A protein surface that mixes oily side chains with acidic ones poses an awkward problem. A binder must cover the hydrophobic groups without leaving nearby carboxylates stripped of water and short of partners. The glycine cleavage system H protein presented such a site, built mostly of strands and loops, with valines and phenylalanines lying among glutamates and aspartates.

The target sequence: MADLHYPADLRYTKEHEWIRVEGNVGTVGITAFAQDQLGDVVFVEVPAVGAEVVQGKQFGTVESVKTVSDLFSPVSGKVVEVNKALEDHPELVNQDPYGQGWMIKVELKDPAELDALMDSAAYQAFLKEAGH

The starting antibody Fv: VH: QVQLVQSGAEVKKPGSSVKVSCKASGGSISNYRFSWVRQAPGQGLEWMGGIFALLGTINYAQKFQGRVTITADESTSTAYMELSSLRSEDTAVYYCARPGPGAPYSSMAVWGKGTTVTVSS VL: QSVLTQPPSVSAAPGQKVTISCSGSSSNIGKLQVSWYQQLPGTAPKLLIYDNNKRPSGIPDRFSGSKSGTSATLGITGLQTGDEADYYCGTRDLKQPKGAVFGGGTKLTVL

A model of the two together, with the target as the first chain:
């Protein structure tokens, strides 16, 4: 119950987003911890394809039955894809946060920005220090 | 403390368009979902659409899809709603509204005073 | 066509209590938060209750909200003539996930 999964191939933000980089494109979503804290997700709002996102700035929102939370971009770049399945199936964020629950894909402006992000071990240590 | 200042009343002919503005005074437009809600004389409230300028995302009620255009100008902190192909049934007060911090956009804490649009021949 | 159903009117004497109902479905009130708005004659709507039962600053505690199943209720005690207004419930509907929905409104008359 307290032991959630945090894949080793991802990078993580302090705001509980993840990014998986394949070539020059990063796929972005929220962590197992974030969806667990939110509860049932009912609405996800992300920018359209072609929009610019900036590392550490808001790129979207997620609404659950409990609350609305801001989503912050792990990297700067241009949105090249959005997950349209979340329009009808926002629960995928809860069910498969690292797979079908992905939110946007970003063409990276500056790959060096990845160096500011945590790996899985650092993220888990960060959660433990915050009392989780 | 934030005020939503709307443009003045308009009288329009059928078939024309109207563009209503909503300026956020004392706050930013970009961090909130702004909604447009209308109210025909003697009728209830009707959500028309909304915009989240920070994200560039726009949503329209199905009833107004194709006739309404919602935009924002972040440099002036102003949202706009344009309704085209006007009919007498579009006579209403048009409100802009936004949620409080961290609230769903359907929980509208701040309202403009409304813009009366009258469509008559 | 209102997705949320409210009685068209209610009335009571000063000092009395009224309740105003808002009936919805599992796709709105059953799962999502309810707000209530007061609209005094000739004015814009004003948020009265949010998150089912919370009051914004400045709203007296004689206004209350509750929710059970797919219905929500606004309660007003100690009625005053200044409470004479139209009252709307509002929420979100998962069948129209990008929009807001309102009830048809209830006219409160204080006699």

All structures and binding outcomes described here came from a computer model and were not measured. Antibody residues are labelled VH or VL and numbered sequentially along each chain; residues without a chain label belong to the target.

In the starting model, VH Arg33 formed a salt bridge with Glu45 and a hydrogen bond with Thr61, while VH Thr57 also hydrogen-bonded to Glu45. VH Leu54 and Leu55 covered the stretch from Gln58 to Gly60, and VL Leu32 and Leu94 rested against Val42. VL Arg92 paired with Glu63, and VL Lys98 with Glu87. This design was the first reference, and each new design was built on, and compared with, the best one so far.

The first design changed VH Ser107 to Asp in CDR-H3, and predicted binding was essentially unchanged. Neither side chain made a lasting contact with the target, so the added charge apparently had little to attract or repel there. The serine was retained.

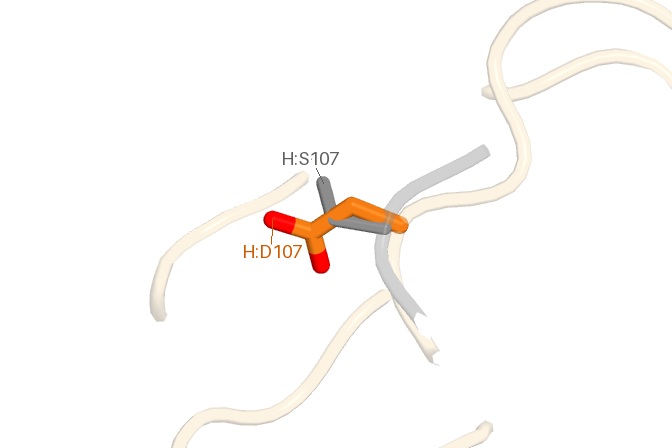
VH Ser107 to Asp, with no target residue near enough to draw; close-ups show the old side chain in gray, the new one in orange and target residues in blue. Each close-up shows one of several predicted models, with close polar atoms joined by dashes; some don't hold up in repeat predictions, and the text doesn't count them.

The second design combined VH Leu55 to Tyr, VH Gly102 to Ile, VH Ala103 to Glu and VL Arg92 to Tyr. Predicted binding was much weaker. In CDR-H2, Leu55 had lain against Glu45, Phe59 and Gly60, while the two small CDR-H3 residues had only grazed the target around Val68. Arg92, in CDR-L3, had leaned on Phe43 as well as pairing with Glu63. The model could not place the variant reliably, so its new contacts were unknown. Added bulk, an extra acid and the missing salt bridge were all plausible causes.

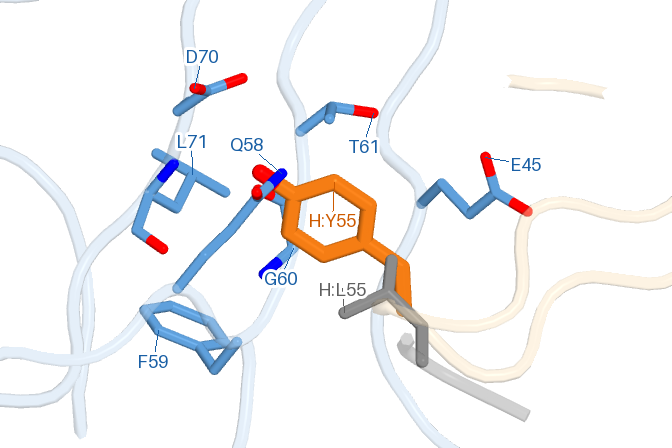
VH Leu55 to Tyr, with the variant overlaid on the earlier pose near Glu45, Phe59 and Gly60.

Next came VL Arg92 to Leu alone, which was computed to be highly unfavorable. Arginine suited this spot in two ways: its long side chain could lie against Phe43, and its positive tip could pair with Glu63. Leucine offered hydrophobic surface but neither the reach nor the charge, which probably explains why no dependable binding orientation emerged.

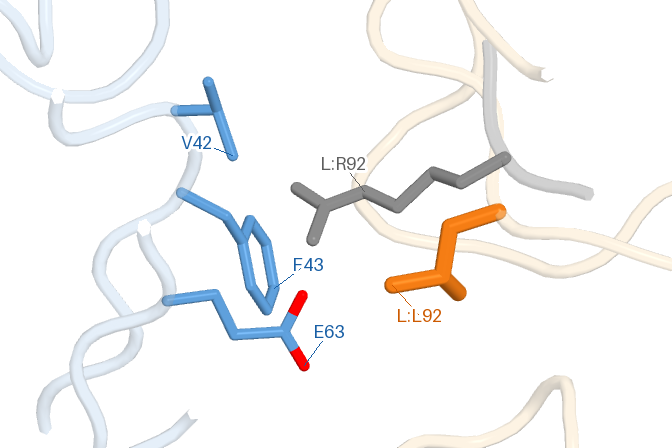
VL Arg92 to Leu beside Val42, Phe43 and Glu63.

The fourth design carried VH Arg33 to His, VH Thr57 to Arg, VH Tyr105 to Met and VL Arg92 to His. Together they were expected to reduce affinity sharply. Arg33 in CDR-H1 and Thr57 in CDR-H2 had both been partners of Glu45, whereas Tyr105 in CDR-H3 had no steady contact. Histidine is shorter than arginine and mostly uncharged at neutral pH, so the salt bridges to Glu45 and Glu63 were both at risk. With the variant's placement uncertain, no single substitution could be blamed, and the starting design remained the reference.

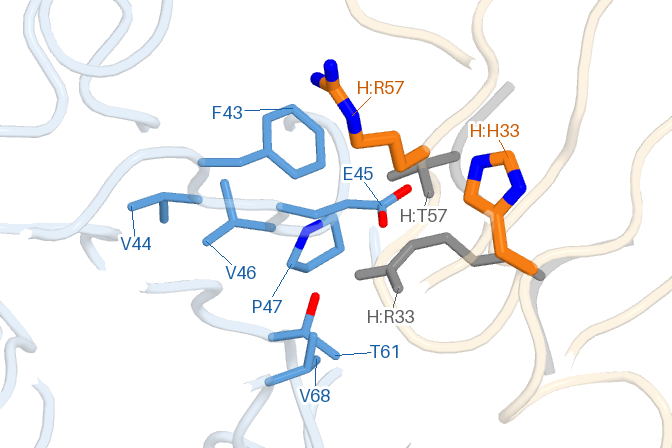
VH Thr57 to Arg and VH Arg33 to His, overlaid on the earlier pose near Glu45, Pro47 and Thr61.

In the fifth design, VH Pro104 to Arg was joined by three CDR-L3 substitutions: VL Pro97 to Lys, Lys98 to Gln and Gly99 to Ala. Predicted binding was stronger. In CDR-H3, Arg104 kept the proline's contacts with Glu63 and Val68 and added a salt bridge to Glu63. Lys97 paired with Asp88, where the proline had merely brushed Phe43 and Glu87. Gln98 gave up the lysine's contact with Phe43 and its salt bridge to Glu87, and position 99 stayed clear of the target. The new charge pairs may have outweighed the lost one, though none was tested separately. This design became the reference, with all four substitutions.

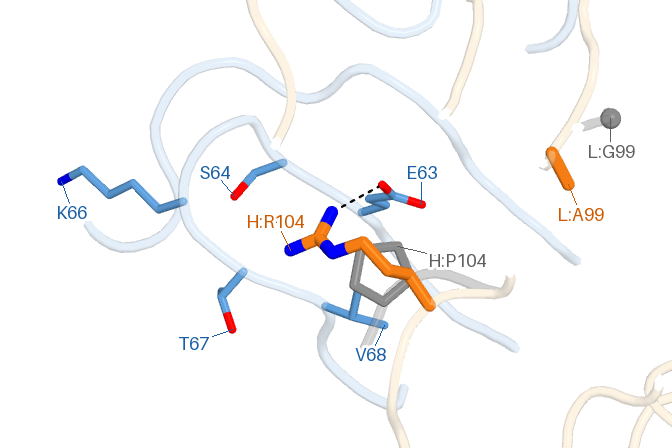
VH Pro104 to Arg and VL Gly99 to Ala, with the target's Glu63, Lys66, Thr67 and Val68 among the residues shown.

VL Arg92 to Leu was then applied to the new reference, and predicted binding was far weaker. Arg92 had still been touching Phe43 and pairing with Glu63, and the leucine variant lacked a reliable placement. Having VH Arg104 available to the same glutamate evidently did not make Arg92 dispensable.

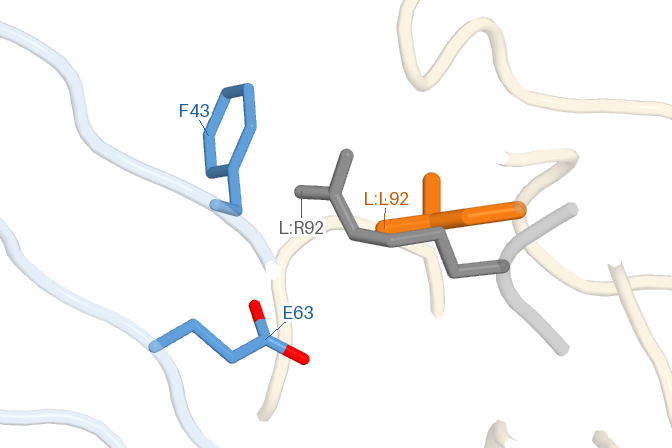
VL Arg92 to Leu next to Phe43 and Glu63.

The seventh design, VH Gly102 to Asn, was expected to reduce affinity. The glycine had only skimmed Val68, and the variant's position on the target was uncertain, so the contacts offered little explanation. Glycine can adopt backbone shapes that are harder for other residues, and CDR-H3 may have relied on that freedom.

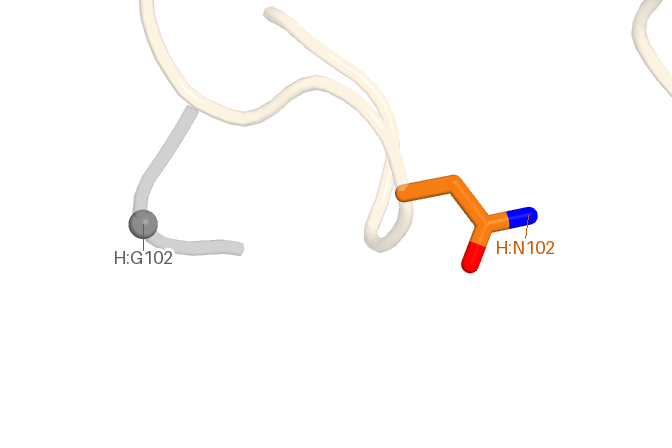
VH Gly102 to Asn, overlaid on the earlier pose, with no target residue near enough to draw.

Pairing VH Phe52 to Leu with VL Arg92 to Leu was computed to be very unfavorable. Phe52, in CDR-H2, had rested against Glu45, and Arg92 had engaged Phe43 and Glu63. No trustworthy complex resulted. Since replacing the arginine had been so costly by itself, this design said little about position 52.

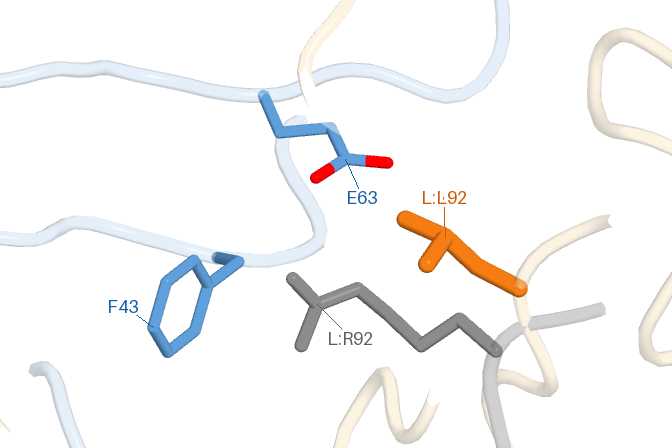
VL Arg92 to Leu, shown with Phe43 and Glu63.

The ninth design tested VH Phe52 to Leu alone and left predicted binding about the same. The smaller leucine made only glancing contact with Glu45, Gln58 and Thr61, which suggested that the aromatic ring was not essential. It also pointed to the loss of VL Arg92 as the main trouble in the preceding pair. The reference kept its phenylalanine.

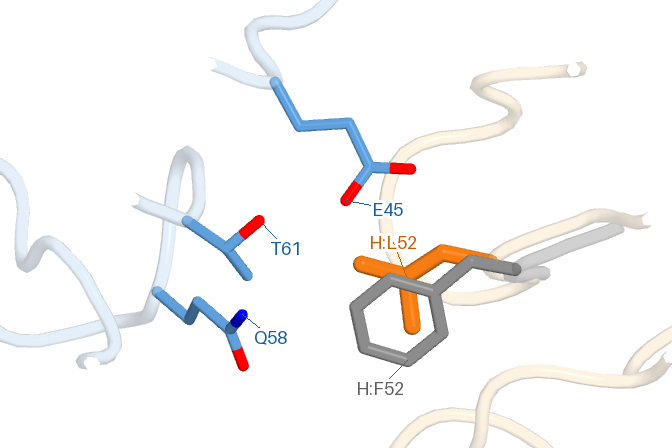
VH Phe52 to Leu near Glu45, Gln58 and Thr61.

The tenth design introduced VH Pro101 to Lys and VL Leu32 to Ile, a pair expected to enhance affinity. In CDR-L1, the leucine had by now been only brushing Val42 and Glu63, whereas the isoleucine sat firmly against Val42. Its neighbor VL Gln33 also gained a hydrogen bond to the backbone of Val65. Position 101 in CDR-H3 had no lasting contact before or after. A closer hydrophobic fit was a reasonable explanation, but a change in CDR-H3 shape or charge could also have contributed. Both substitutions entered the reference.

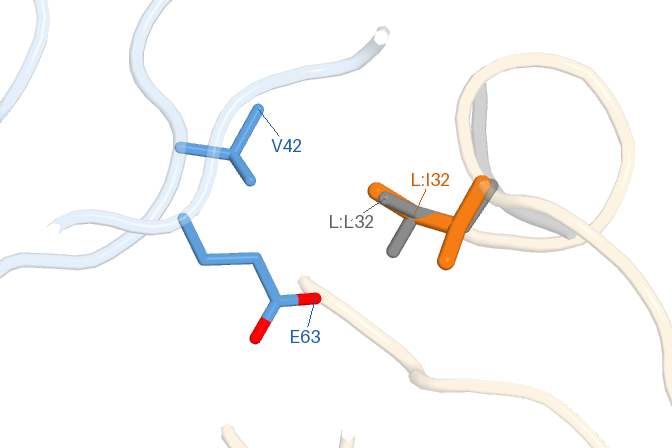
VL Leu32 to Ile beside Val42 and Glu63.

With VH Phe52 to Lys, VL Lys31 to Val, VL Gln33 to Met and VL Arg92 to Trp, the next design had much weaker predicted binding. Phe52 had lain against Glu45, and Lys31 had lightly touched Val65. Gln33 had hydrogen-bonded to the backbone at Val65 and Lys66, a role methionine's side chain is poorly equipped for. Tryptophan at 92 could not supply a charge for Glu63. The model found no convincing arrangement, and the individual costs could not be separated.

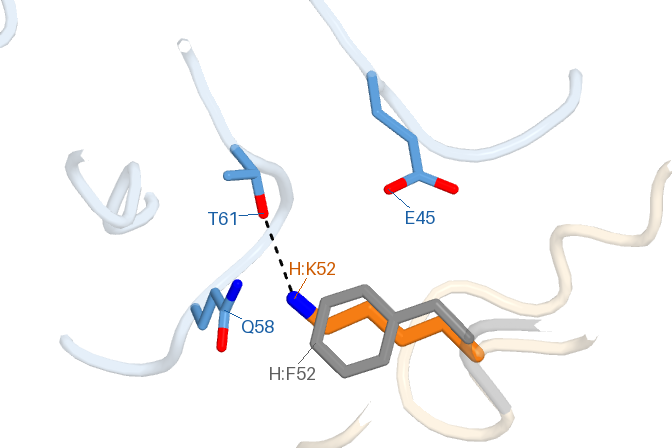
VH Phe52 to Lys near Glu45, Gln58 and Thr61.

The twelfth design revisited VH Ser107 to Asp, and this time the substitution was computed to be favorable. Position 107 still made no steady contact. Elsewhere, VL Lys31 settled against Val42, while VL Arg92 lost some close contact with Glu63 but kept the salt bridge. The effect was presumably indirect, perhaps through a CDR-H3 loop that now carried Lys101 and Arg104, although the contacts did not establish a mechanism. The aspartate was carried forward in the new reference.

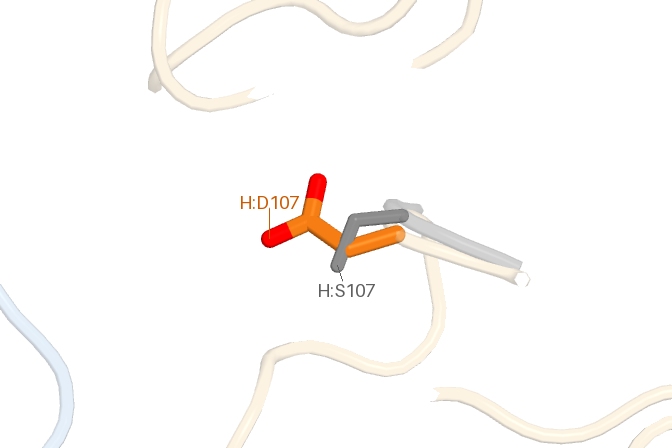
VH Ser107 to Asp, with no target residue within drawing distance.

VH Gly102 to Asn together with VL Arg92 to Leu was expected to reduce affinity greatly. The glycine had grazed Val68 and Asp70, and the arginine had held Phe43 and Glu63. The variant could not be positioned with confidence. Each substitution had been unfavorable alone, and the intervening changes did not rescue the pair.

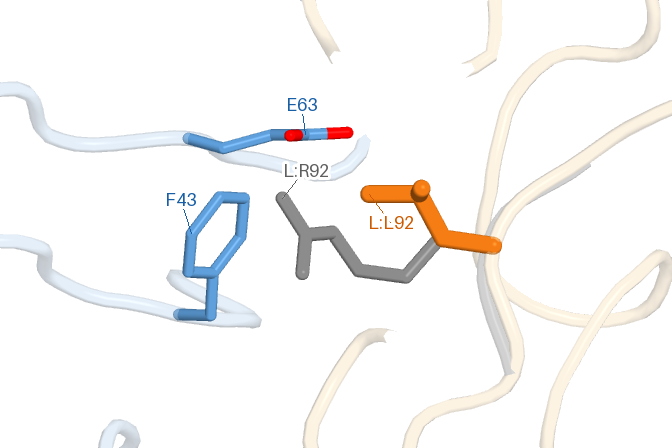
VL Arg92 to Leu alongside Phe43 and Glu63.

The fourteenth design changed VH Phe52 to Trp, and predicted binding was far weaker. In this reference the phenylalanine rested on Gln58. Tryptophan spread across Glu45, Gln58 and Thr61, but VL Lys31 lost its contact with Val42. Because the smaller leucine had been tolerated earlier, the large ring may have crowded this polar patch and shifted the antibody. Touching more of the target did not translate into a better prediction.

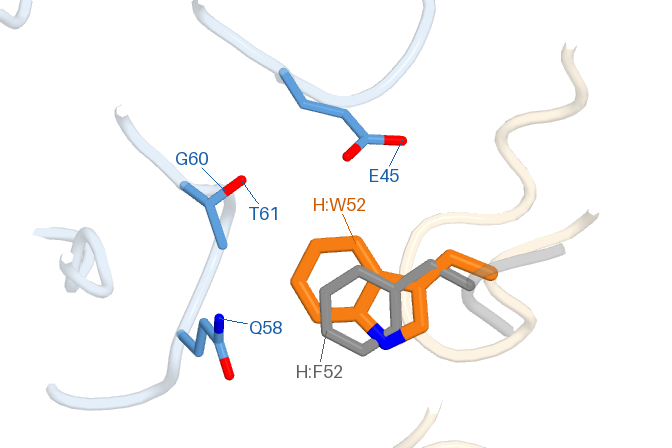
VH Phe52 to Trp among Glu45, Gln58, Gly60 and Thr61.

The twelfth design was therefore the best overall, with a confidently modelled interface and much stronger predicted binding than the start. It carried VH Lys101, Arg104 and Asp107, together with VL Ile32, Lys97, Gln98 and Ala99.

Its sequence: VH: QVQLVQSGAEVKKPGSSVKVSCKASGGSISNYRFSWVRQAPGQGLEWMGGIFALLGTINYAQKFQGRVTITADESTSTAYMELSSLRSEDTAVYYCARPGKGARYSDMAVWGKGTTVTVSS VL: QSVLTQPPSVSAAPGQKVTISCSGSSSNIGKIQVSWYQQLPGTAPKLLIYDNNKRPSGIPDRFSGSKSGTSATLGITGLQTGDEADYYCGTRDLKQKQAAVFGGGTKLTVL

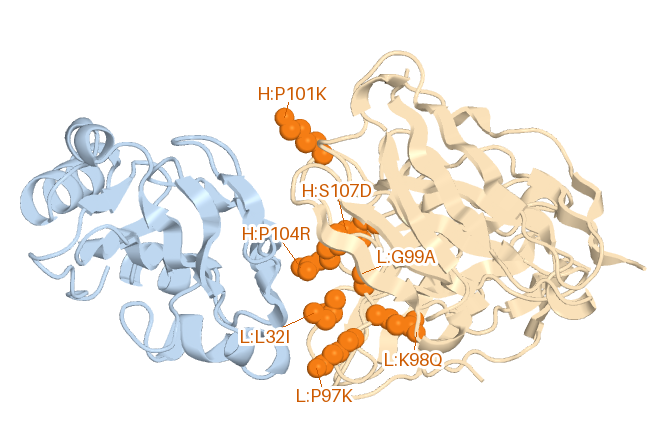
The final complex, with the target in pale blue, the antibody in pale orange and side chains that differ from the start as orange spheres.

Overall, the predictions favored long, positively charged side chains facing the target's acids, with aliphatic residues covering the surface between them. The clearest preference was for arginine at VL 92, spanning Phe43 and Glu63. The best model also paired VH Arg104 with Glu63, VL Lys97 with Asp88, and VH Arg33 and the hydroxyl of VH Thr57 with Glu45, though these were never tested singly. VL Ile32 and Leu94 covered Val42 with help from Lys31, VH Leu54 and Leu55 covered the Gln58 region, and the amide of VL Gln33 met the backbone of Val65. The predictions also favored glycine over asparagine at VH 102, and aspartate at VH 107 only once other substitutions were in place. They argued against enlarging VH 52 to tryptophan and, most consistently, against giving up VL Arg92.